Editing a minibinder against an epoxide hydrolase domain protein

A proline in a loop of the target offers its rigid, nonpolar ring beside a set of strands bearing hydrophobic side chains and arginines. The target is a limonene-1,2-epoxide hydrolase domain-containing protein from Gammaproteobacteria, and the design is a helical minibinder of 77 residues.

Target: MNHTSDELLLSRRRLLVAGGLGGALASGLAAAPALADDGTAVLKQSPLEAANAALVTRFCLAWNAKDVEQLMPYLADKLVYQMFEKRPDIIGLEEFRREIDPFLKDLARVEWDILRTCTIGQVVINERVDRFIARPGGRSMTFPIVGLFVVQNEKIALWRDYSLPGGKNQMQVEPAV

Starting binder: MSFFEKIMDYFENDEDDEEYQEELVEEAFDILEDDGISYEDKAEALAFLMAMAAAGKLSEEHGEMLEEFLEELEENQ

Folding the sequences together gives this model.
């Protein structure tokens, strides 16, 4: 029933394109919208938003070193990390190291690829593929992920991964040698 | 219940409920359109829509709306 009236929301499409989301993109600050190609306003990313995006990108790519100590400088002391739905949150740097270090040491290789990044104020969202490559005889895993990061004081304070259920998660047994 | 809590419950319990899925997708777009909602809540709605798109669970129409938004965001950065 409600969906029939929602199909008349082609104007909703126009709001998303024409700048209905412009207020959201200017979020948290007095950013003025810039003009769009069709004469409507277009929002500009602030230098702070650009710095936040770069910080999260460096953090995600640092996983490729497979060394938890290279991740730690990016994280706030009171980090809240929520991976996979309804798993207990990882709180703080000591717990992060304790959980992540043995996981990384058990792998042959880590390959994280970032496909897209966008920012809204202090929030960075990325789409990536996280590959964890096992040693021979073990199980490698590939996770399509959408991650949400809140940056405060040049550190990641909150990190949520949206696991893509029914997605293209792939499990592969590495050949024994 | 916050929108984030709704989507976590959906991912845990209701992933095969296409009608509820559509309601959440439409709620996410409503959140993005509402100037009275915080940017943190809008970012959660955007992250949800991106996750649904990556899982192949958006209609063609909603997928096009999301991609237009993301393209504008990328072009203005």

All structures and effects here are computed, and none has been confirmed by experiment. Each trial edits the parent sequence, meaning the best binder so far.

Problem: What do E12R in the binder's first helix and E19F and F29D in its second do together?

Solution: They are predicted to be strongly deleterious. Binder Glu12 lies against target Lys86 and Phe29 against target Leu16, while Glu19 has no steady partner. Arginine might repel the lysine, but the variant cannot be placed reliably, so the cause stays open.

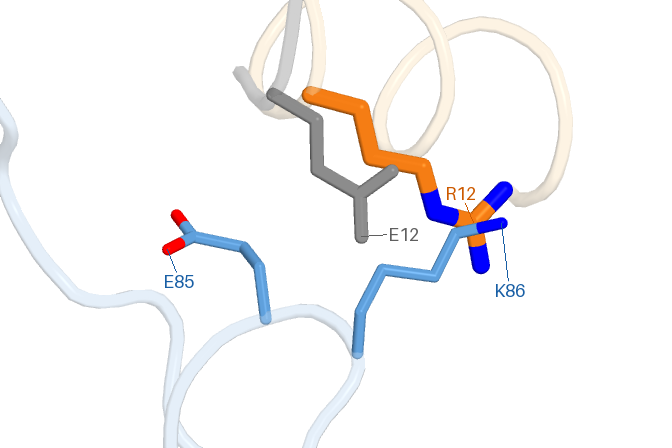
E12R near target Glu85 and Lys86, with the old side chain gray, the new one orange and target residues blue. The close-ups each come from a single predicted structure, whose polar contacts are dashed; a bond that most other predictions lack is treated as absent in the text.

Problem: How does A55F in the third helix fare?

Solution: The predicted effect is strongly deleterious. Binder Ala55 only grazes target Pro165, and with phenylalanine no dependable complex emerges. There may be too little room for a ring beside this loop.

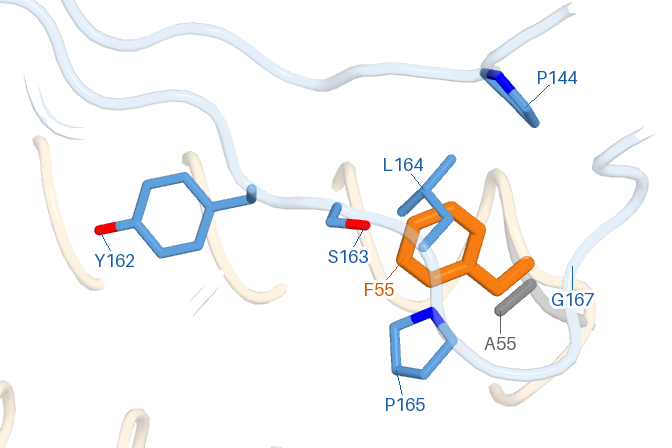
A55F overlaid on the earlier pose, near target Leu164 and Pro165.

Problem: What happens with F11W in the first helix?

Solution: It is predicted to be deleterious. Binder Phe11 rests on target Pro165, and tryptophan also reaches Tyr162 and Ser163. The binder shifts, gaining contacts with target Ile120 and Thr119 but losing one with Leu21. The double ring may fit awkwardly despite touching more.

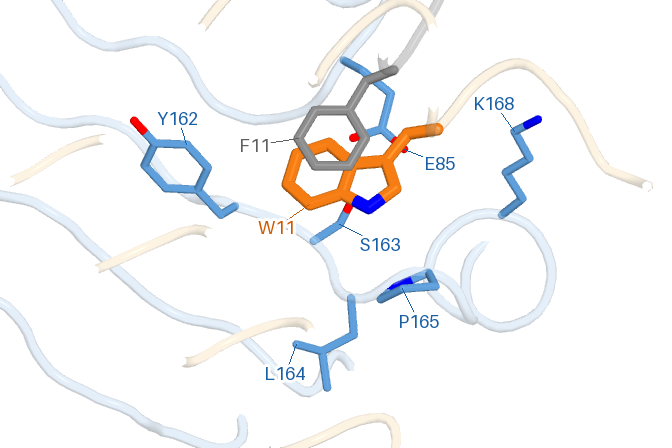
F11W beside target Tyr162, Ser163 and Pro165.

Problem: What does F29Q do in the second helix?

Solution: This edit is predicted to be beneficial and enters the parent sequence. Glutamine gives up the contact with target Leu16 and finds no steady replacement. As the pose adjusts, binder Phe4, Met8 and Phe11 meet target Phe84, while contacts with target Glu85 and Lys86 and a hydrogen bond to Gln122 disappear. The benefit may come indirectly from this new hydrophobic cluster.

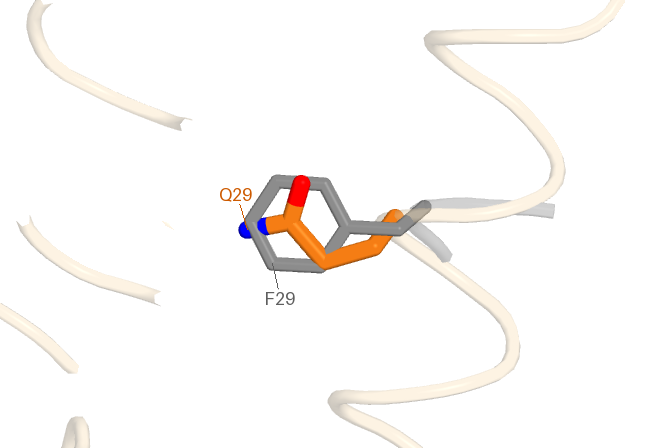
F29Q, with no target residue near enough to draw.

Problem: What follows from L46F in the third helix and Q77G at the chain's end?

Solution: The pair is predicted to be highly deleterious. Binder Leu46 normally meets target Ile125, and Gln77 meets target Gln45. The variant has no trustworthy placement, which could reflect crowding by the ring, loss of the terminal side chain, or both.

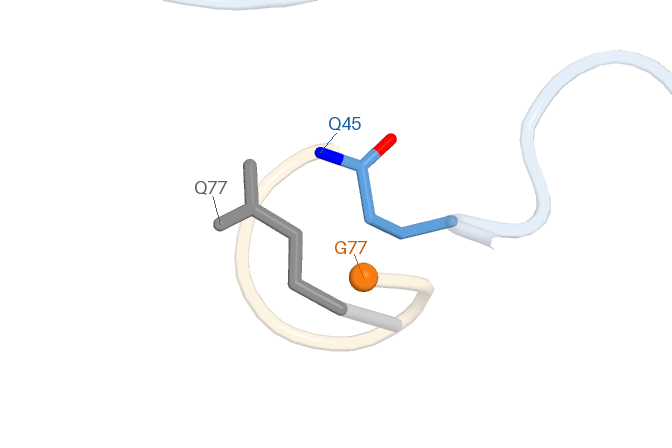
Q77G overlaid on the earlier pose, beside target Gln45.

Problem: How about A43Q in the third helix with L70D in the fourth?

Solution: The prediction is strongly deleterious. Binder Ala43 sits against target Val123, and Leu70 along target Arg116. Both edits put polar groups where nonpolar ones make contact, a plausible cost, though the variant's position is too uncertain to check.

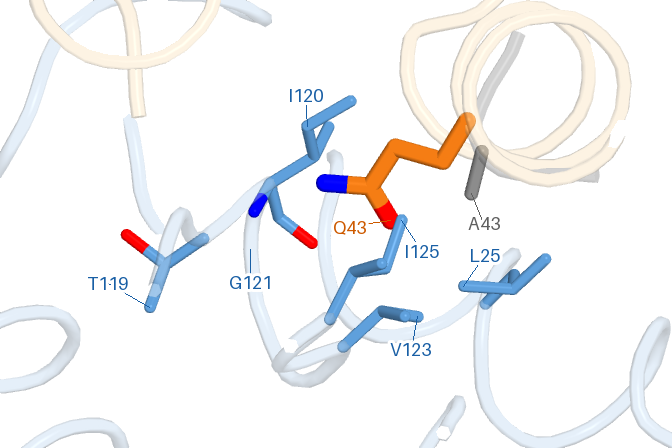
A43Q overlaid on the earlier pose, near target Ile120, Val123 and Ile125.

Problem: What comes of combining I7V, D35H and L70W?

Solution: Together they are predicted to be severely deleterious. Binder Ile7 touches target Tyr162, Leu70 touches target Arg116, and the binder's loop residue Asp35 has no regular contact. Shrinking one contact residue and enlarging another may spoil the fit, but no reliable arrangement shows how.

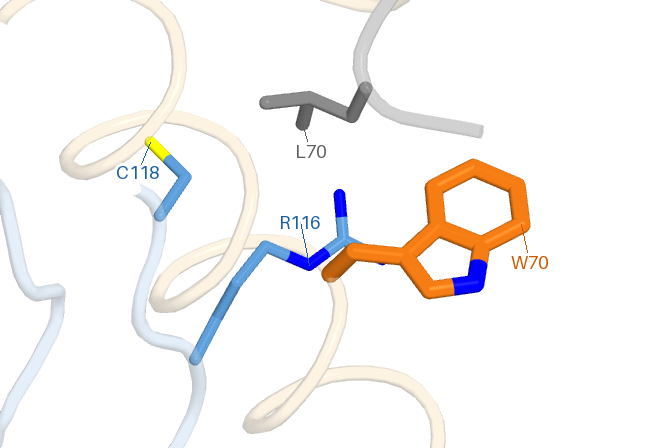
L70W overlaid on the earlier pose, near target Arg116 and Cys118.

Problem: What do F4Y in the first helix and Y39D in the third bring?

Solution: They are predicted to be beneficial, and both carry forward. In a shifted pose, binder Tyr4 keeps target Arg160 and trades Phe84 for Leu21 and Tyr162. Binder Asp39 touches target Ile120 just as tyrosine does, suggesting that a ring is dispensable there. Neither edit can be credited alone.

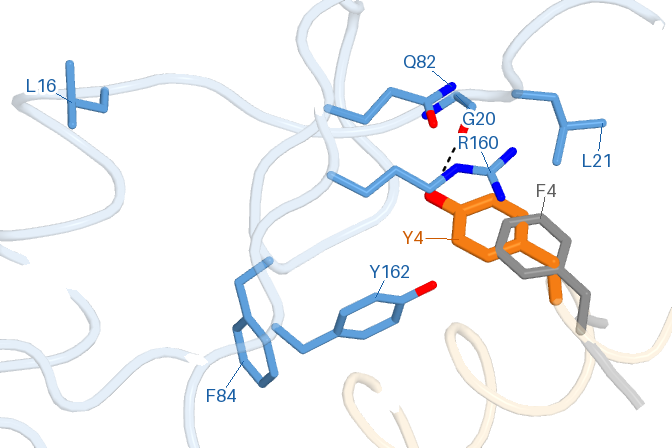
F4Y among target Leu21, Phe84, Arg160 and Tyr162.

Problem: How does N76W at the end of the fourth helix perform?

Solution: A deleterious effect is predicted. Binder Asn76 shares a backbone-to-backbone hydrogen bond with target Gln45. Tryptophan instead lies against target Leu43, Lys44 and Gln45, and the pose moves. Its bulk may pull the two backbones out of alignment.

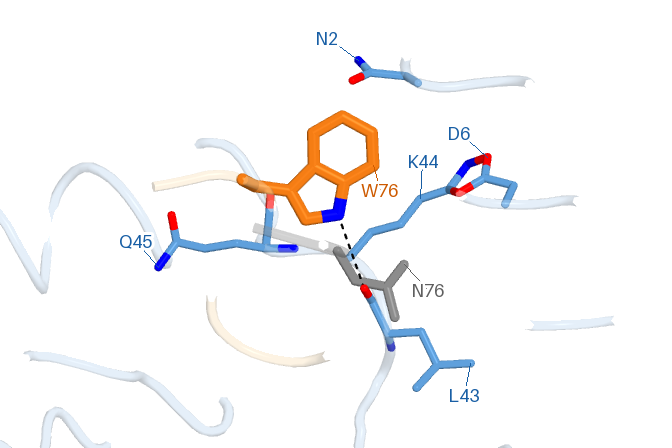
N76W beside target Leu43, Lys44 and Gln45.

Problem: What about E44I in the third helix with K57L in the following loop?

Solution: These edits are predicted to be strongly deleterious. Binder Glu44 touches target Leu148 and forms a salt bridge with Arg160, while binder Lys57 rests on target Pro165. Isoleucine cannot pair with a charge, which may help explain why the variant finds no convincing position.

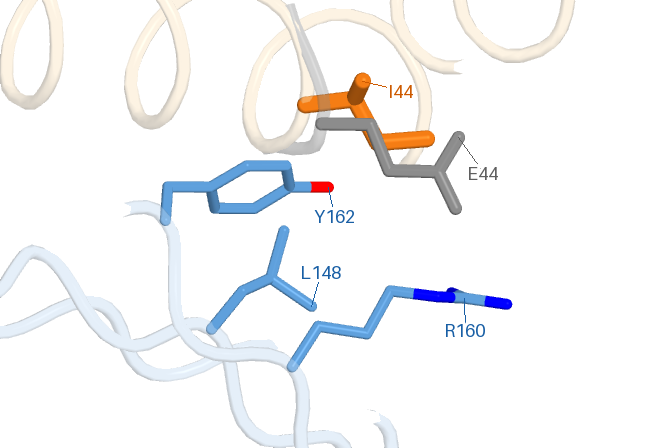
E44I near target Leu148, Arg160 and Tyr162.

Problem: What happens when Y4F joins E40L and M50F in the third helix?

Solution: The set is predicted to be highly deleterious. Binder Phe4 returns to target Phe84, and position 40 exchanges target Leu25 for faint contact with Val123, Leu148 and Val150. Binder Phe50 keeps methionine's target partners, Arg116, Ile125 and Val146, and adds Cys118. The pose shifts and binder Leu70 loses target Arg116, perhaps because a rigid ring adapts less readily than methionine.

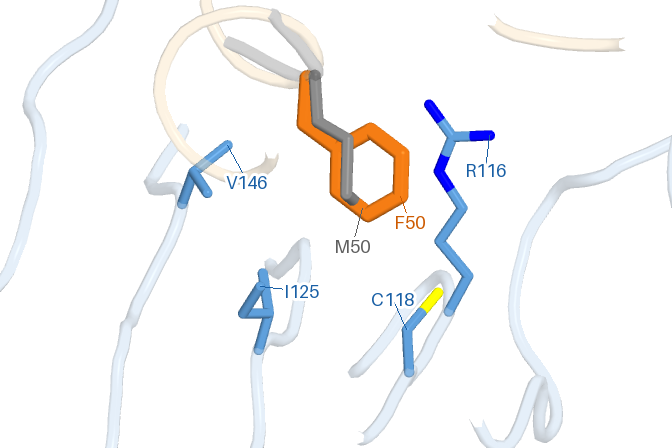
M50F among target Arg116, Cys118, Ile125 and Val146.

Problem: What is the effect of A55E?

Solution: It is predicted to be deleterious. Binder position 55 moves from target Pro165 to Leu164, and binder Glu15, Met52 and Lys57 lose the proline too. Taken with A55F, this suggests that a small side chain lets the target loop sit close.

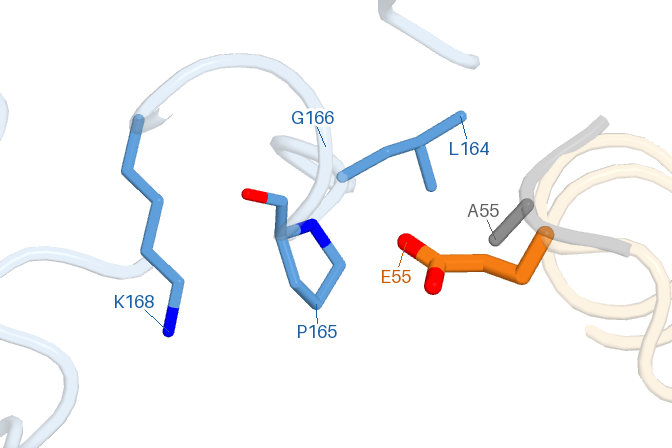
A55E beside target Leu164, Pro165 and Gly166.

Problem: How do M8E, D39P and Q77E fare together?

Solution: The combination is deleterious in the prediction. Binder Glu8 still meets target Phe84, though a charge should suit that ring less than methionine does, and binder Pro39 only brushes target Ile120. Binder Glu77 touches target Lys44, giving up Gln45 and hydrogen bonding to Thr119. Any of these could contribute.

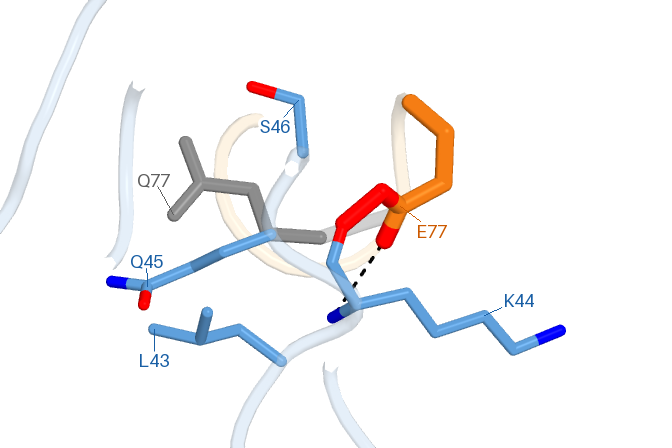
Q77E near target Lys44 and Gln45.

Problem: What results from L46F, A55V and K57D?

Solution: They are predicted to be strongly deleterious. In the parent sequence, Leu46 contacts target Ile125, while Ala55 and Lys57 contact target Pro165. The variant's placement is uncertain, but added bulk at binder positions 46 and 55 echoes earlier setbacks.

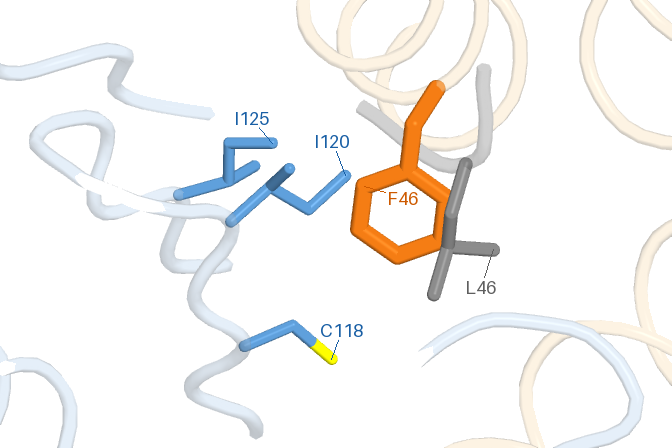
L46F near target Cys118, Ile120 and Ile125.

Problem: What do E12R, A54P and K57P do?

Solution: A severely deleterious effect is predicted. Binder Glu12 skims target Lys86, while binder Ala54 and Lys57 meet target Leu164 and Pro165, respectively. Proline lacks the backbone hydrogen a helix needs and may distort the third helix, although no credible complex is available to confirm that.

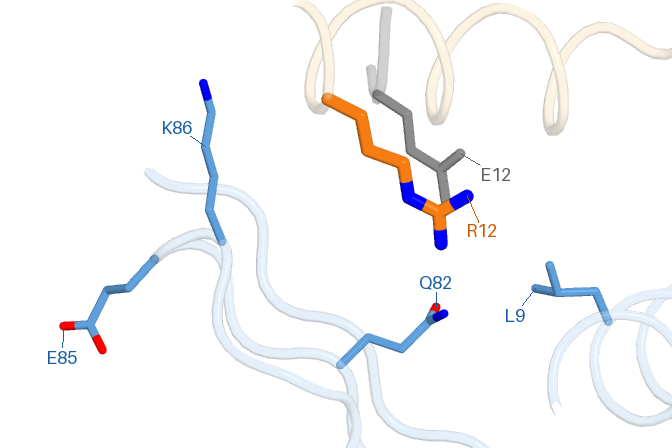
E12R near target Gln82, Glu85 and Lys86.

Problem: How about E15D in the first loop with A51W in the third helix?

Solution: The pair is predicted to be deleterious. The shorter binder Asp15 loses target Pro165 and a hydrogen bond to the Gly166 backbone. Binder Trp51 keeps target Val146, spreads across Tyr162 to Pro165 and hydrogen bonds to the Ser163 backbone. Binder Met52 and Lys57 lose the proline, so the new contacts may not repay what is lost.

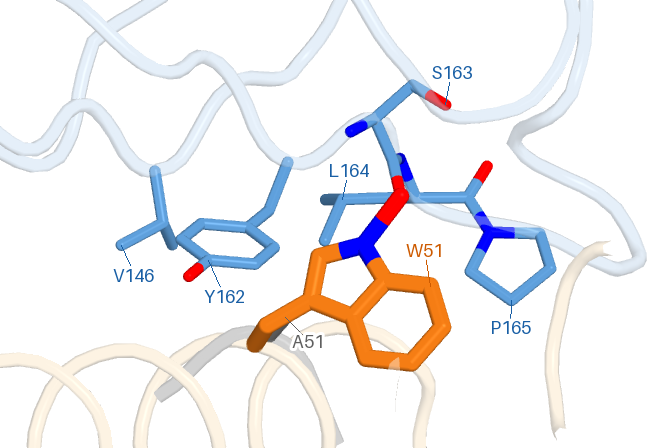
A51W among target Val146, Tyr162, Ser163 and Pro165.

Problem: What follows from F11Y with A54I?

Solution: These edits are predicted to be beneficial and join the parent sequence. Binder Tyr11 keeps target Pro165, trades Phe84 for Glu85 and hydrogen bonds to the Ser163 backbone, which a phenylalanine side chain cannot do. Binder Ile54 keeps target Leu164 and adds Glu127.

The shifted pose brings binder Tyr10 to target Pro165 and binder Lys42 to target Ile120, while binder Ala47 and Ala51 leave target Ile125 and Val146. Tyrosine may supply a polar anchor without tryptophan's bulk, but its share cannot be separated from isoleucine's.

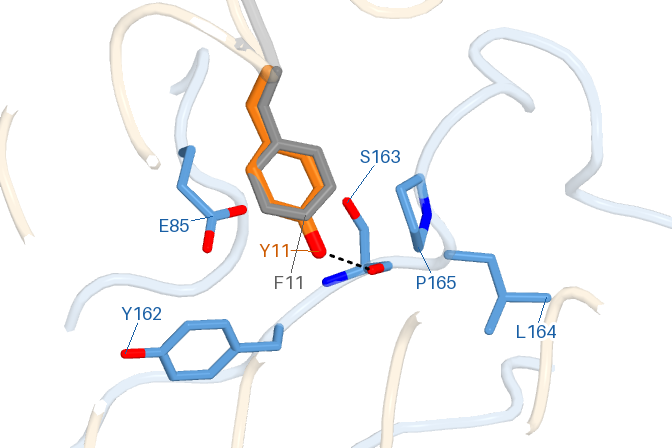
F11Y beside target Glu85, Ser163 and Pro165.

Problem: What comes of Y4F, E15Q and E40L?

Solution: The set is predicted to be beneficial and is kept. Binder Phe4 gives up a hydrogen bond to target Gln82 but nestles against Gln82, Phe84 and Arg160. Binder Gln15 touches target Pro165 and hydrogen bonds to the Gly166 backbone, and binder Leu40 makes fuller contact with the nonpolar target Val123. Y4F and E40L also appear in the trial with M50F, which casts suspicion on that edit, though the parent sequences differ.

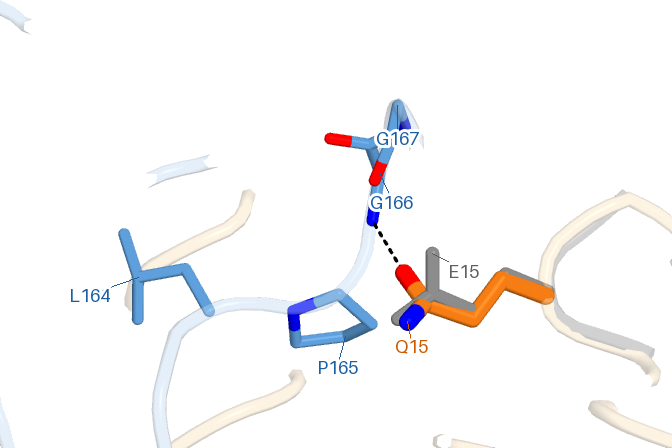
E15Q beside target Pro165 and Gly166.

This last design is the best overall and is predicted to be far better than the start. It carries F11Y, E15Q, F29Q, Y39D, E40L and A54I.

Final binder: MSFFEKIMDYYENDQDDEEYQEELVEEAQDILEDDGISDLDKAEALAFLMAMAIAGKLSEEHGEMLEEFLEELEENQ

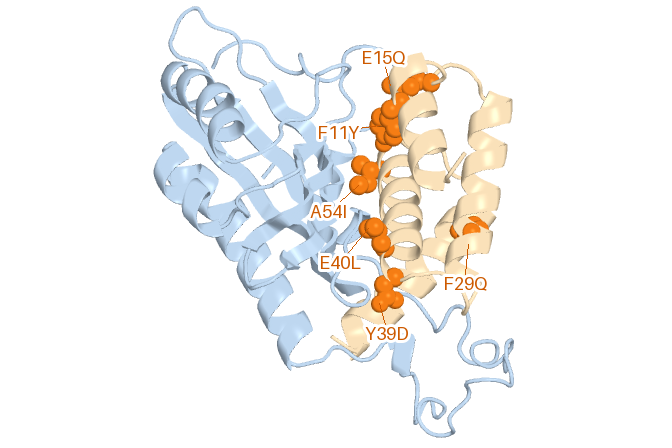
The final complex, with the target pale blue, the binder pale orange and side chains that differ from the start as orange spheres.

The predictions favor a binder that closely surrounds the target loop around Pro165. Binder Tyr11 and Gln15 hydrogen bond to its backbone, while Tyr10, Met52, Ile54, Lys57 and a small Ala55 enclose its side chains. Nearby, the binder's nonpolar Phe4, Ile7 and Met8 cover target Phe84 and Tyr162.

Across the strands, the favored design sets hydrophobic Leu40, Ala43, Leu46 and Met50 against target Ile120, Val123, Ile125 and Val146. Acidic binder Glu44 and Glu74 pair with target Arg160 and Arg116, and binder Gln77 hydrogen bonds to target Gln45 and Thr119. At binder position 29, glutamine is preferred to phenylalanine even without a contact of its own.

The clearest predicted liabilities in the binder are larger side chains at position 55 and tryptophan at 11 or 76. Combined edits also argue, less firmly, against bulky rings at 46, 50 and 51, proline in the third helix and removal of the charge at 44.